The target is a protein from Alistipes that contains a polynucleotide kinase (PNKP) phosphatase domain, and the sequence used may cover just one domain. The binding site spanned helices, strands and loops, mixing charged side chains with nonpolar patches.

Target sequence: MKREEEKRIMVVDIDGTISEVGLRRRRLLEQFPVDWEAFYRDNFDDLPKRDVCSFVQFNARRMEVFFCTSRRESVRDKTQKWLLRNLGMQPRDYTLIMRENSDERPEHIQKLDQFFRETTEEERRRVLFVVEDDKTVARMWHQKGFTCFVVR

The binder was a 125-residue nanobody, which began as: DVQLVESGGGLVNPGGSLRLSCAASGRRFRDLSFGWFRQAPGKEREFVVAILWDGKTIDAVSLEGRFTISRDNAKNTVYLQINSLRPEDTAVYYCASTYLAELDREGIEAQFDYWGQGTLVTVSS

Folding the sequences together gives this model.
Amino acid sequence: MKREEEKRIMVVDIDGTISEVGLRRRRLLEQFPVDWEAFYRDNFDDLPKRDVCSFVQFNARRMEVFFCTSRRESVRDKTQKWLLRNLGMQPRDYTLIMRENSDERPEHIQKLDQFFRETTEEERRRVLFVVEDDKTVARMWHQKGFTCFVVR
Amino acid sequence: DVQLVESGGGLVNPGGSLRLSCAASGRRFRDLSFGWFRQAPGKEREFVVAILWDGKTIDAVSLEGRFTISRDNAKNTVYLQINSLRPEDTAVYYCASTYLAELDREGIEAQFDYWGQGTLVTVSS
């Protein structure tokens, strides 16, 4: 049914934005070469950043929520469980855009490319803001014309 | 807000084959997992087969591989191929969907959020 009201979209990064990267996962970054697959796969027990989670929960009442993450599709189930446990959000409450398992590109390139491939122009026009933790990724969002808030 | 519409039901002879279709509308077909269920007259609805968002399938153990699920993301359509039809396959067949990325066999019906109205398959005697 067509209505005159159009919900806006909040785009939210996961790792480092609504979640704390745990000590075990941080130790993966000390390896050479860095095992990025393990880093993104091993995230179920990461603690929530409660203030940012509350911000997302509050806005989810009136906005569509898109989670856009560089976590690989192979951990989609674990990511959905983390979001349910820590934000109380069921998969039907949001859109989840993730990295294709074979994509090895840097986050700031991969994430934006995947977002554009998986969204329509209409959806992109409805984005009110993006929430990120990485300044390089945030710069790419700005270059594409989006408002992006960086959390610490 | 996913809408599902089944089609392709009808009257078929024993031993024949039939392909049911489920057209999905709404948000993001590629993120959905789908299942087929059926309900014979006087019986409870039972699980037939499911296909996850990533293409992995889950079959009901008792159906001997006669039921094959597939998906066509370009057409936003899921299919159920039924081979070697038997009179006991007479039922209303339902398409169902969910955004859950994994499904447990136990309690599988409750894991689906969106349901079609069903399509009747009758196998003549």

Both chains are numbered sequentially, without an antibody numbering scheme. Every structure and every effect on binding described here was computed, not measured. Each trial edited the nanobody and was compared with the baseline, the best design up to that point.

In the first trial, Arg30→Gln + Asp113→Val was predicted to compromise affinity severely. The nanobody's Arg30, in CDR1, had only grazed the target's Glu118, while Asp113, in CDR3, had formed a salt bridge with the target's Arg92. The variant had no reliable pose. Valine cannot pair with a charge, which suggested a cause, though either edit could have contributed.

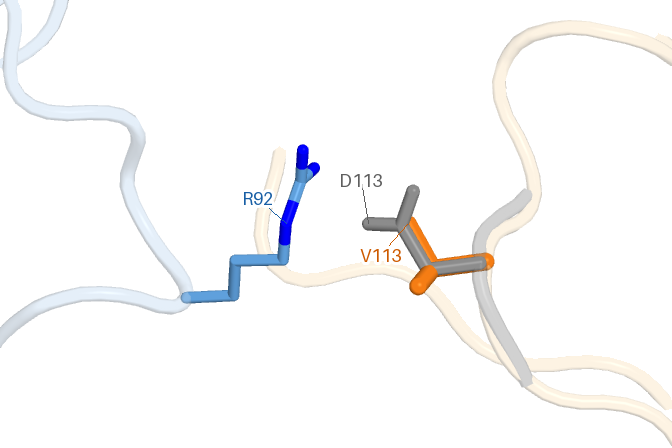
Asp113→Val near the target's Arg92, overlaid on the earlier pose, with the old side chain gray, the new one orange and target residues blue. In every panel, a dashed line is a polar contact in that particular model; only those that persist from model to model count as bonds in the text.

Scoring placed Trp53→Leu + Asp113→Tyr far below the baseline. Trp53, in CDR2, had rested against the target's Glu73 and Arg76. The edits removed both its ring and the charge facing Arg92, and the model could not place the variant with confidence.

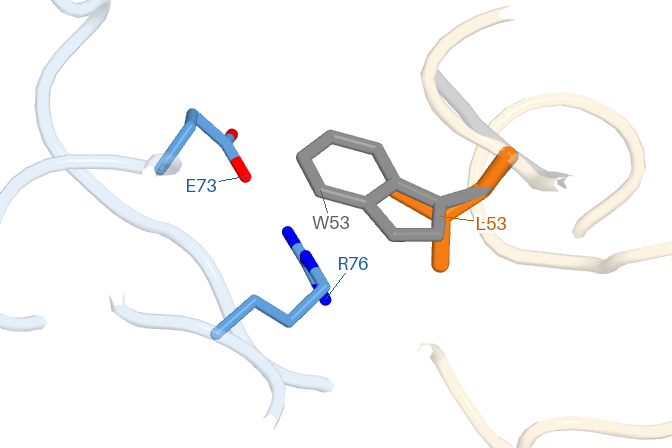
Trp53→Leu beside the target's Glu73 and Arg76, overlaid on the earlier pose.

With Arg28→Gln + Tyr99→Lys, the nanobody was expected to bind much more weakly. Arg28, in CDR1, had lain against the target's Thr95 and held Glu118 through a salt bridge and a hydrogen bond to its backbone. Tyr99, in CDR3, had packed against the target's Pro91 and Arg92, where lysine might meet repulsion. No dependable pose emerged.

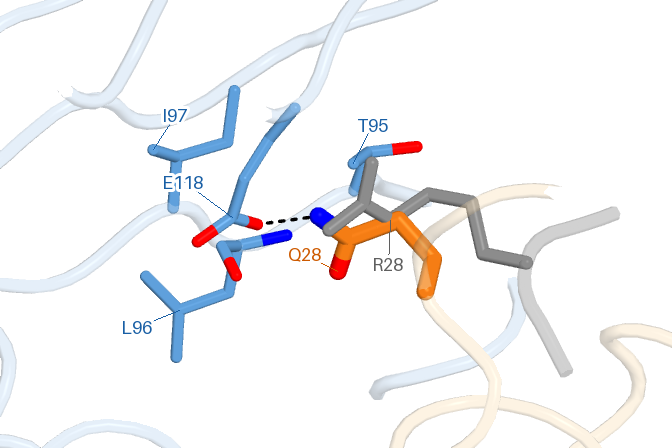
Arg28→Gln with the target's Thr95, Leu96, Ile97 and Glu118.

Tyr99→Ile alone sharply reduced predicted affinity and left the pose uncertain. Tyrosine's hydrogen bond to the target's Gln80 had come from its backbone, which isoleucine shares. The likelier loss was therefore the flat ring, a shape well suited to lying against proline.

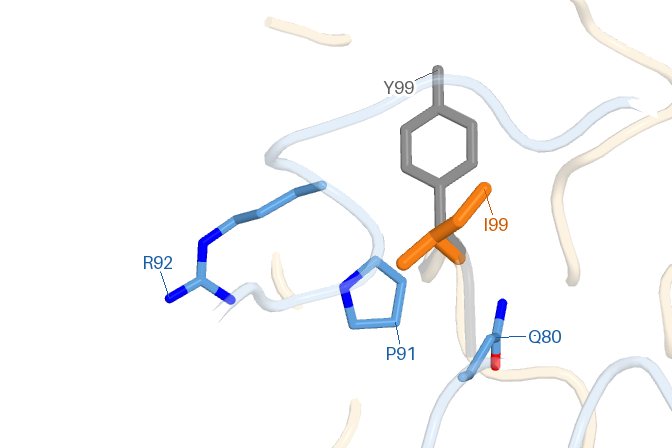
Tyr99→Ile near the target's Gln80, Pro91 and Arg92, overlaid on the earlier pose.

Arg27→Tyr + Glu102→Asp ranked far beneath the baseline in the predictions. Arg27, in CDR1, had hydrogen-bonded to the target's Thr95, and Glu102, in CDR3, had leaned on the target's Asp77. Without a credible pose for the variant, the two effects could not be separated.

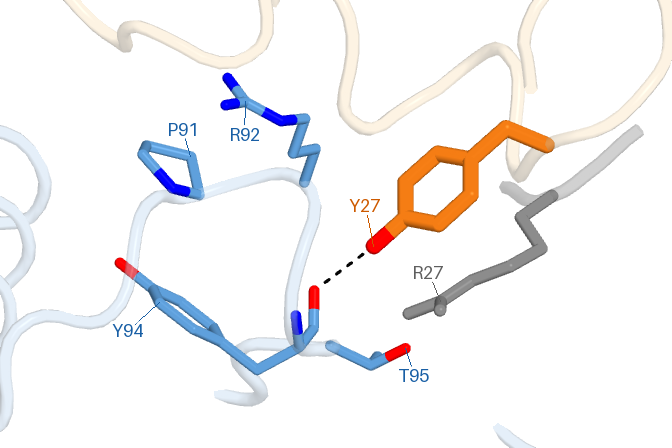
Arg27→Tyr with the target's Pro91, Arg92, Tyr94 and Thr95.

The Arg27→Leu + Asp31→Asn variant was modelled as a weaker binder. Leu27 gave up the hydrogen bond to Thr95 and settled against the target's Thr119 and Thr120. Asn31, in CDR1, lost aspartate's salt bridge to the target's Arg76. Elsewhere, Arg28 switched from the target's Glu118 to Glu123, and Arg30 paired with the target's Glu73, apparently without making up the loss. The starting design remained the baseline.

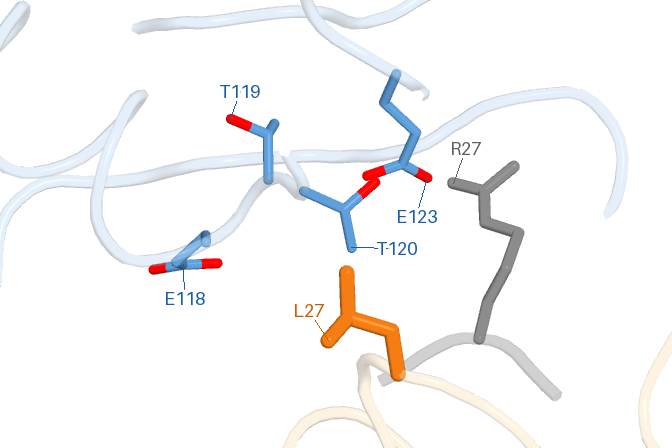
Arg27→Leu near the target's Glu118, Thr119, Thr120 and Glu123, with the old binder overlaid on the new pose.

Asp31→Tyr + Tyr99→Phe boosted predicted affinity, and both edits entered the baseline. Asp31 had paired with the target's Arg76 but also sat near the like-charged Glu118. Neutral Tyr31 packed against both and hydrogen-bonded to Glu118, plausibly turning a repulsion into an attraction. Phe99 kept the contacts with Gln80 and Pro91, though not Arg92 in this model, and Arg28 moved its salt bridge to Glu123. Neither edit could be credited alone.

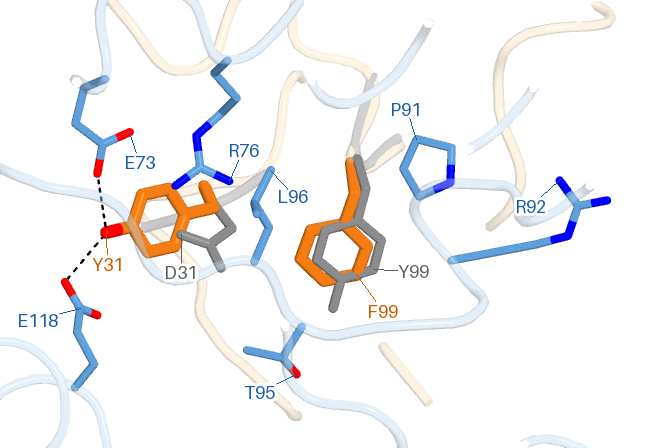
Asp31→Tyr and Tyr99→Phe among target residues including Arg76, Pro91, Arg92 and Glu118.

Scoring put Arg28→Ser well below the new baseline, by a large margin. Arginine had reached the target's Thr95, the backbone of Glu118 and the charge of Glu123, whereas serine made no lasting contact. This single edit suggested that the position needed length and positive charge.

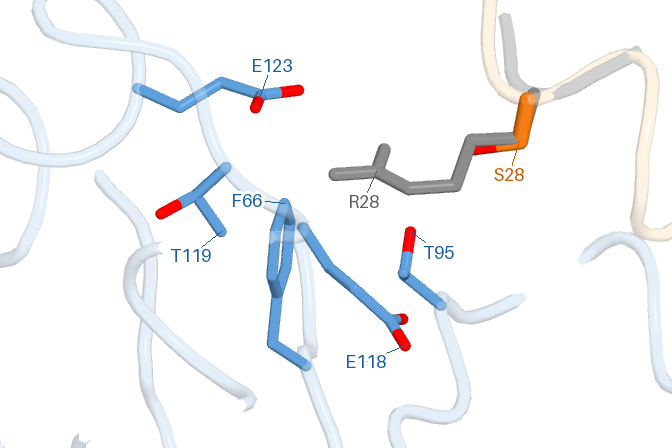
Arg28→Ser with the target's Phe66, Thr95, Glu118, Thr119 and Glu123.

The Trp53→His variant was predicted to bind more strongly and became the baseline. Tryptophan had packed against the target's Glu73 and Arg76, which histidine only brushed. The contacts did not explain the gain, although a smaller, more polar ring may suit such charged surroundings.

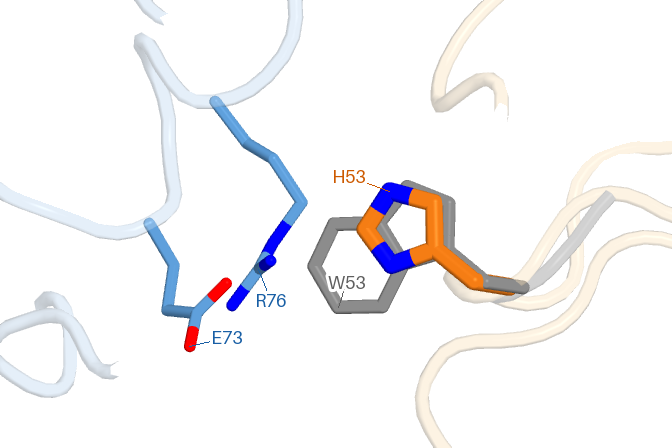
Trp53→His beside the target's Glu73 and Arg76.

Asp54→Asn + Glu102→Ser raised computed affinity, and the pair was carried forward. Position 54, in CDR2, made no consistent contact before or after. Ser102 stayed against the target's Asp77 and added a hydrogen bond to it. Offering an acid a hydroxyl in place of another acid was a plausible benefit, but the edit was never tested alone.

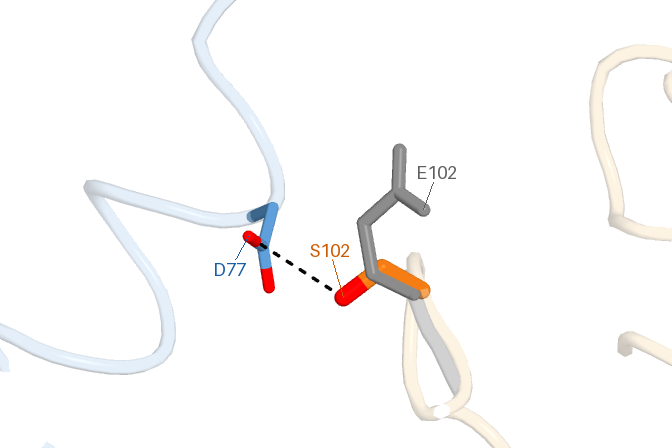
Glu102→Ser beside the target's Asp77.

The predictions placed Leu100→Thr + Ser102→Gln below the baseline. Leu100, in CDR3, had made nonpolar contact with the target's Pro91, which the shorter threonine scarcely reached. Gln102 still touched Asp77 but lost the hydrogen bond, perhaps because its polar end lay too far out.

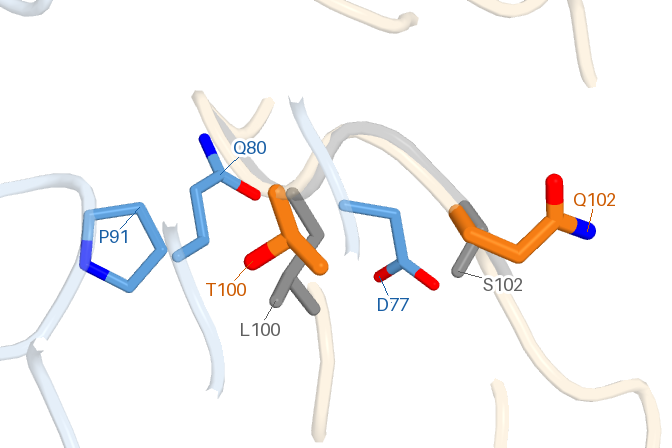
Leu100→Thr and Ser102→Gln with the target's Asp77, Gln80 and Pro91.

With Phe99→Glu + Leu100→Thr, binding was expected to be far weaker. Glu99 kept the backbone hydrogen bond to the target's Gln80 and touched Pro91, but lost the packing against Arg92, which phenylalanine made in this baseline. It formed no salt bridge in exchange. Thr100 again fell short, so the patch around Pro91 seemed to prefer nonpolar partners.

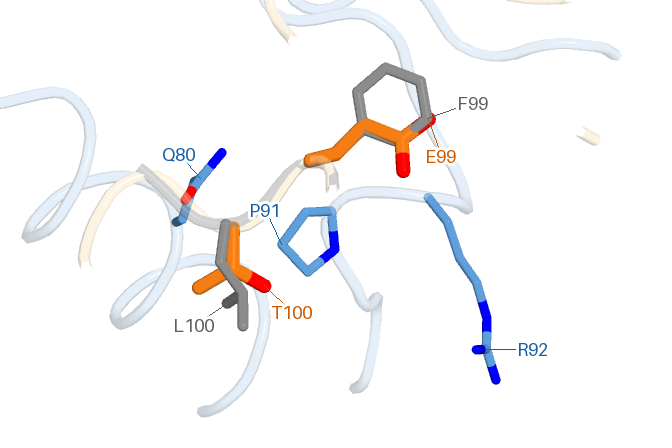
Phe99→Glu and Leu100→Thr with the target's Gln80, Pro91 and Arg92.

Leu100→Gly + Ser102→Arg caused a large drop in predicted affinity. Glycine had no side chain to cover the target's Pro91. Arg102 lost serine's hydrogen bond to Asp77 and brought positive charge near the target's Lys81. His53 and Phe99 also slipped off Arg76 and Arg92, respectively, and new CDR1 packing against the target's Phe66 and Glu118 did not appear to compensate.

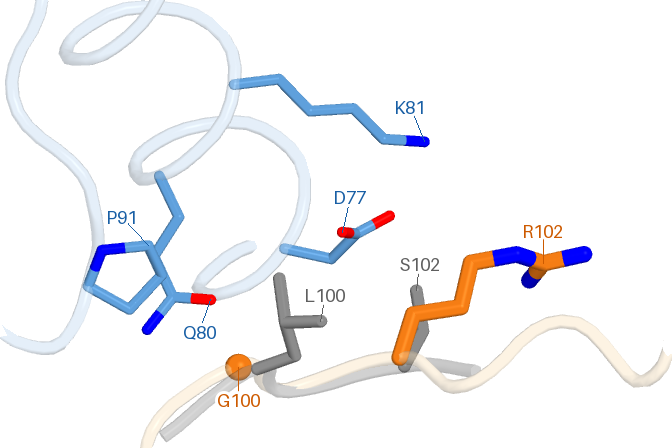
Leu100→Gly and Ser102→Arg with the target's Asp77, Gln80, Lys81 and Pro91.

Scoring left His53→Glu + Ala101→Trp far behind the baseline, with no trustworthy pose. His53 had by now settled against the target's Arg76. Ala101, in CDR3, had nestled against Arg76 and Asp77 while its backbone hydrogen-bonded to Gln80. Tryptophan may have been too bulky there, though the glutamate could also have been responsible.

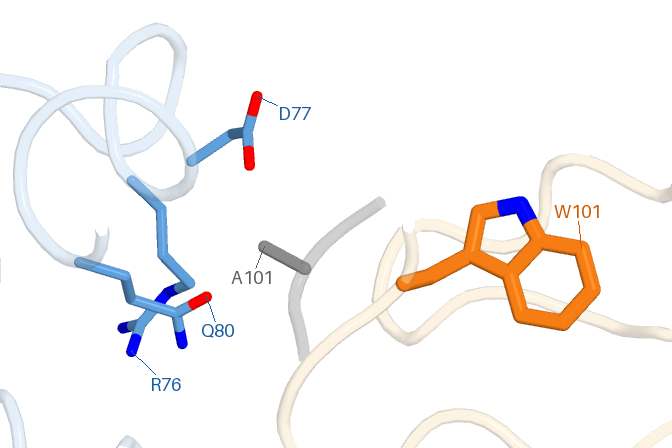
Ala101→Trp near the target's Arg76, Asp77 and Gln80, overlaid on the earlier pose.

The Phe99→Met + Asp113→Asn variant was modelled as binding much more weakly. Both positions loosened their hold on the target's Arg92: methionine retained only Gln80 and Pro91, and neutral asparagine lost the salt bridge. Arg27 gained packing against Arg92, seemingly a poor substitute.

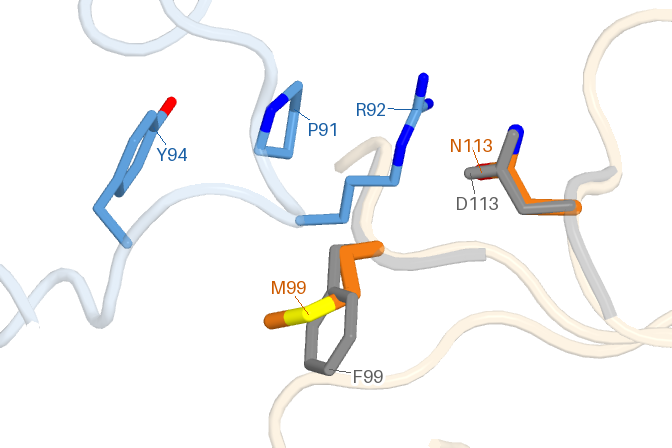
Phe99→Met and Asp113→Asn with the target's Pro91, Arg92 and Tyr94.

Arg28→Lys + Phe99→Tyr lowered predicted affinity. Lysine kept the salt bridge with the target's Glu123 but not the hydrogen bond to the Glu118 backbone, while Tyr99 matched phenylalanine's contacts. Tyr31 gained contact with the target's Thr95, and Arg27 lost a hydrogen bond it had come to make with the Arg92 backbone. Arginine's forked head may bridge partners that lysine cannot, though this pair did not isolate the effect.

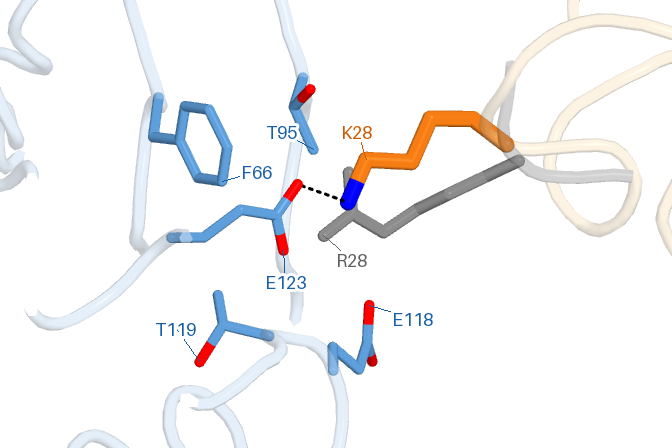
Arg28→Lys with the target's Phe66, Thr95, Glu118, Thr119 and Glu123.

Arg28→Pro + Tyr31→Val fell far below the baseline in the calculations, and its pose was unresolved. Neither new side chain could donate the hydrogen bonds that had held the target's Glu118, and the charge facing Glu123 was gone. Proline may also have distorted CDR1.

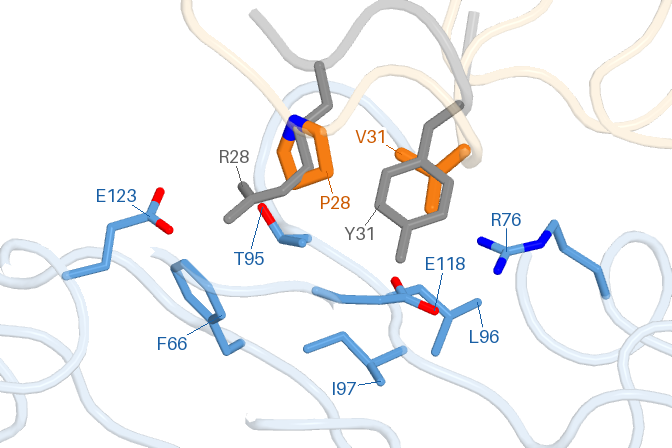
Arg28→Pro and Tyr31→Val among target residues including Arg76, Thr95, Glu118 and Glu123.

With Arg27→Tyr alone, the nanobody was predicted to bind far more weakly. Tyrosine lost the hydrogen bond to the target's Arg92 backbone and only skimmed Tyr94 and Thr95. Leu100 and Asp113 also lost their packing against Pro91 and Arg92, respectively, suggesting that Arg27 helped seat CDR3.

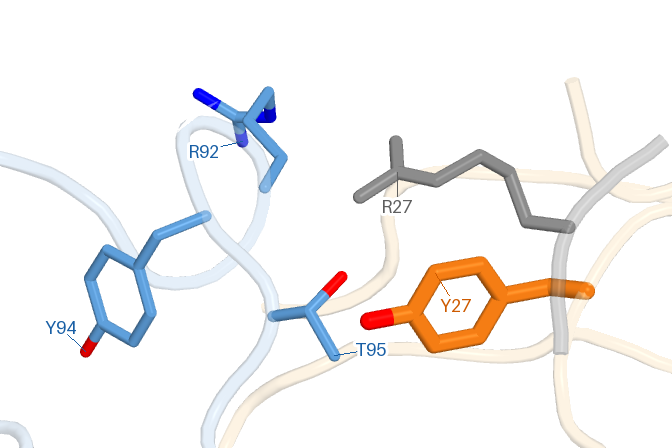
Arg27→Tyr with the target's Arg92, Tyr94 and Thr95.

The best design overall carried Asp31→Tyr + Trp53→His + Asp54→Asn + Tyr99→Phe + Glu102→Ser. It was predicted to bind far better than the starting nanobody, with a confidently modelled interface.

Final sequence: DVQLVESGGGLVNPGGSLRLSCAASGRRFRYLSFGWFRQAPGKEREFVVAILHNGKTIDAVSLEGRFTISRDNAKNTVYLQINSLRPEDTAVYYCASTFLASLDREGIEAQFDYWGQGTLVTVSS

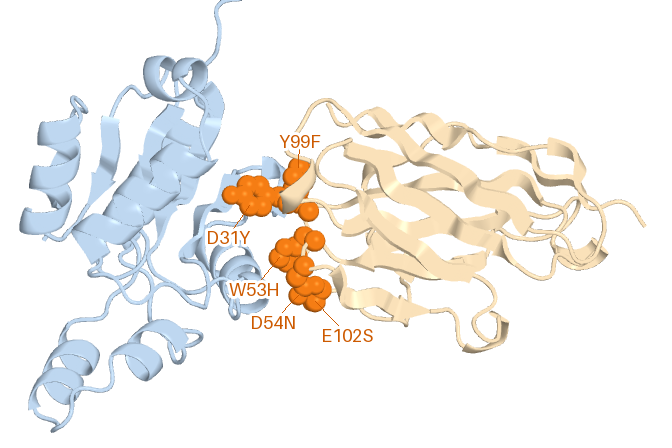
The whole final complex, with the target pale blue, the binder pale orange and side chains that differ from the start as orange spheres.

For this target, the predictions favored a CDR1 rich in hydrogen-bond donors. Arg27 reached the backbone of the target's Arg92, Arg28 linked the target's Glu123 and Glu118 backbone, and Arg30 paired with Glu118. Neutral Tyr31 fitted between the target's oppositely charged Arg76 and Glu118. In CDR2, histidine was preferred to tryptophan at position 53.

In CDR3, they favored an aromatic ring at 99 and leucine at 100 over the target's Pro91, with the backbones of 99 and 101 bonding to the target's Gln80. Small side chains, Ala101 and Ser102, suited the surface around the target's Asp77, and Asp113 supplied the negative charge for its Arg92.

The clearest changes to avoid, each tested alone, were tyrosine at 27, serine at 28 and isoleucine at 99. On the weaker evidence of paired edits, the predictions also argued against shrinking Leu100, enlarging position 101, placing long side chains at 102 and neutralizing Asp113.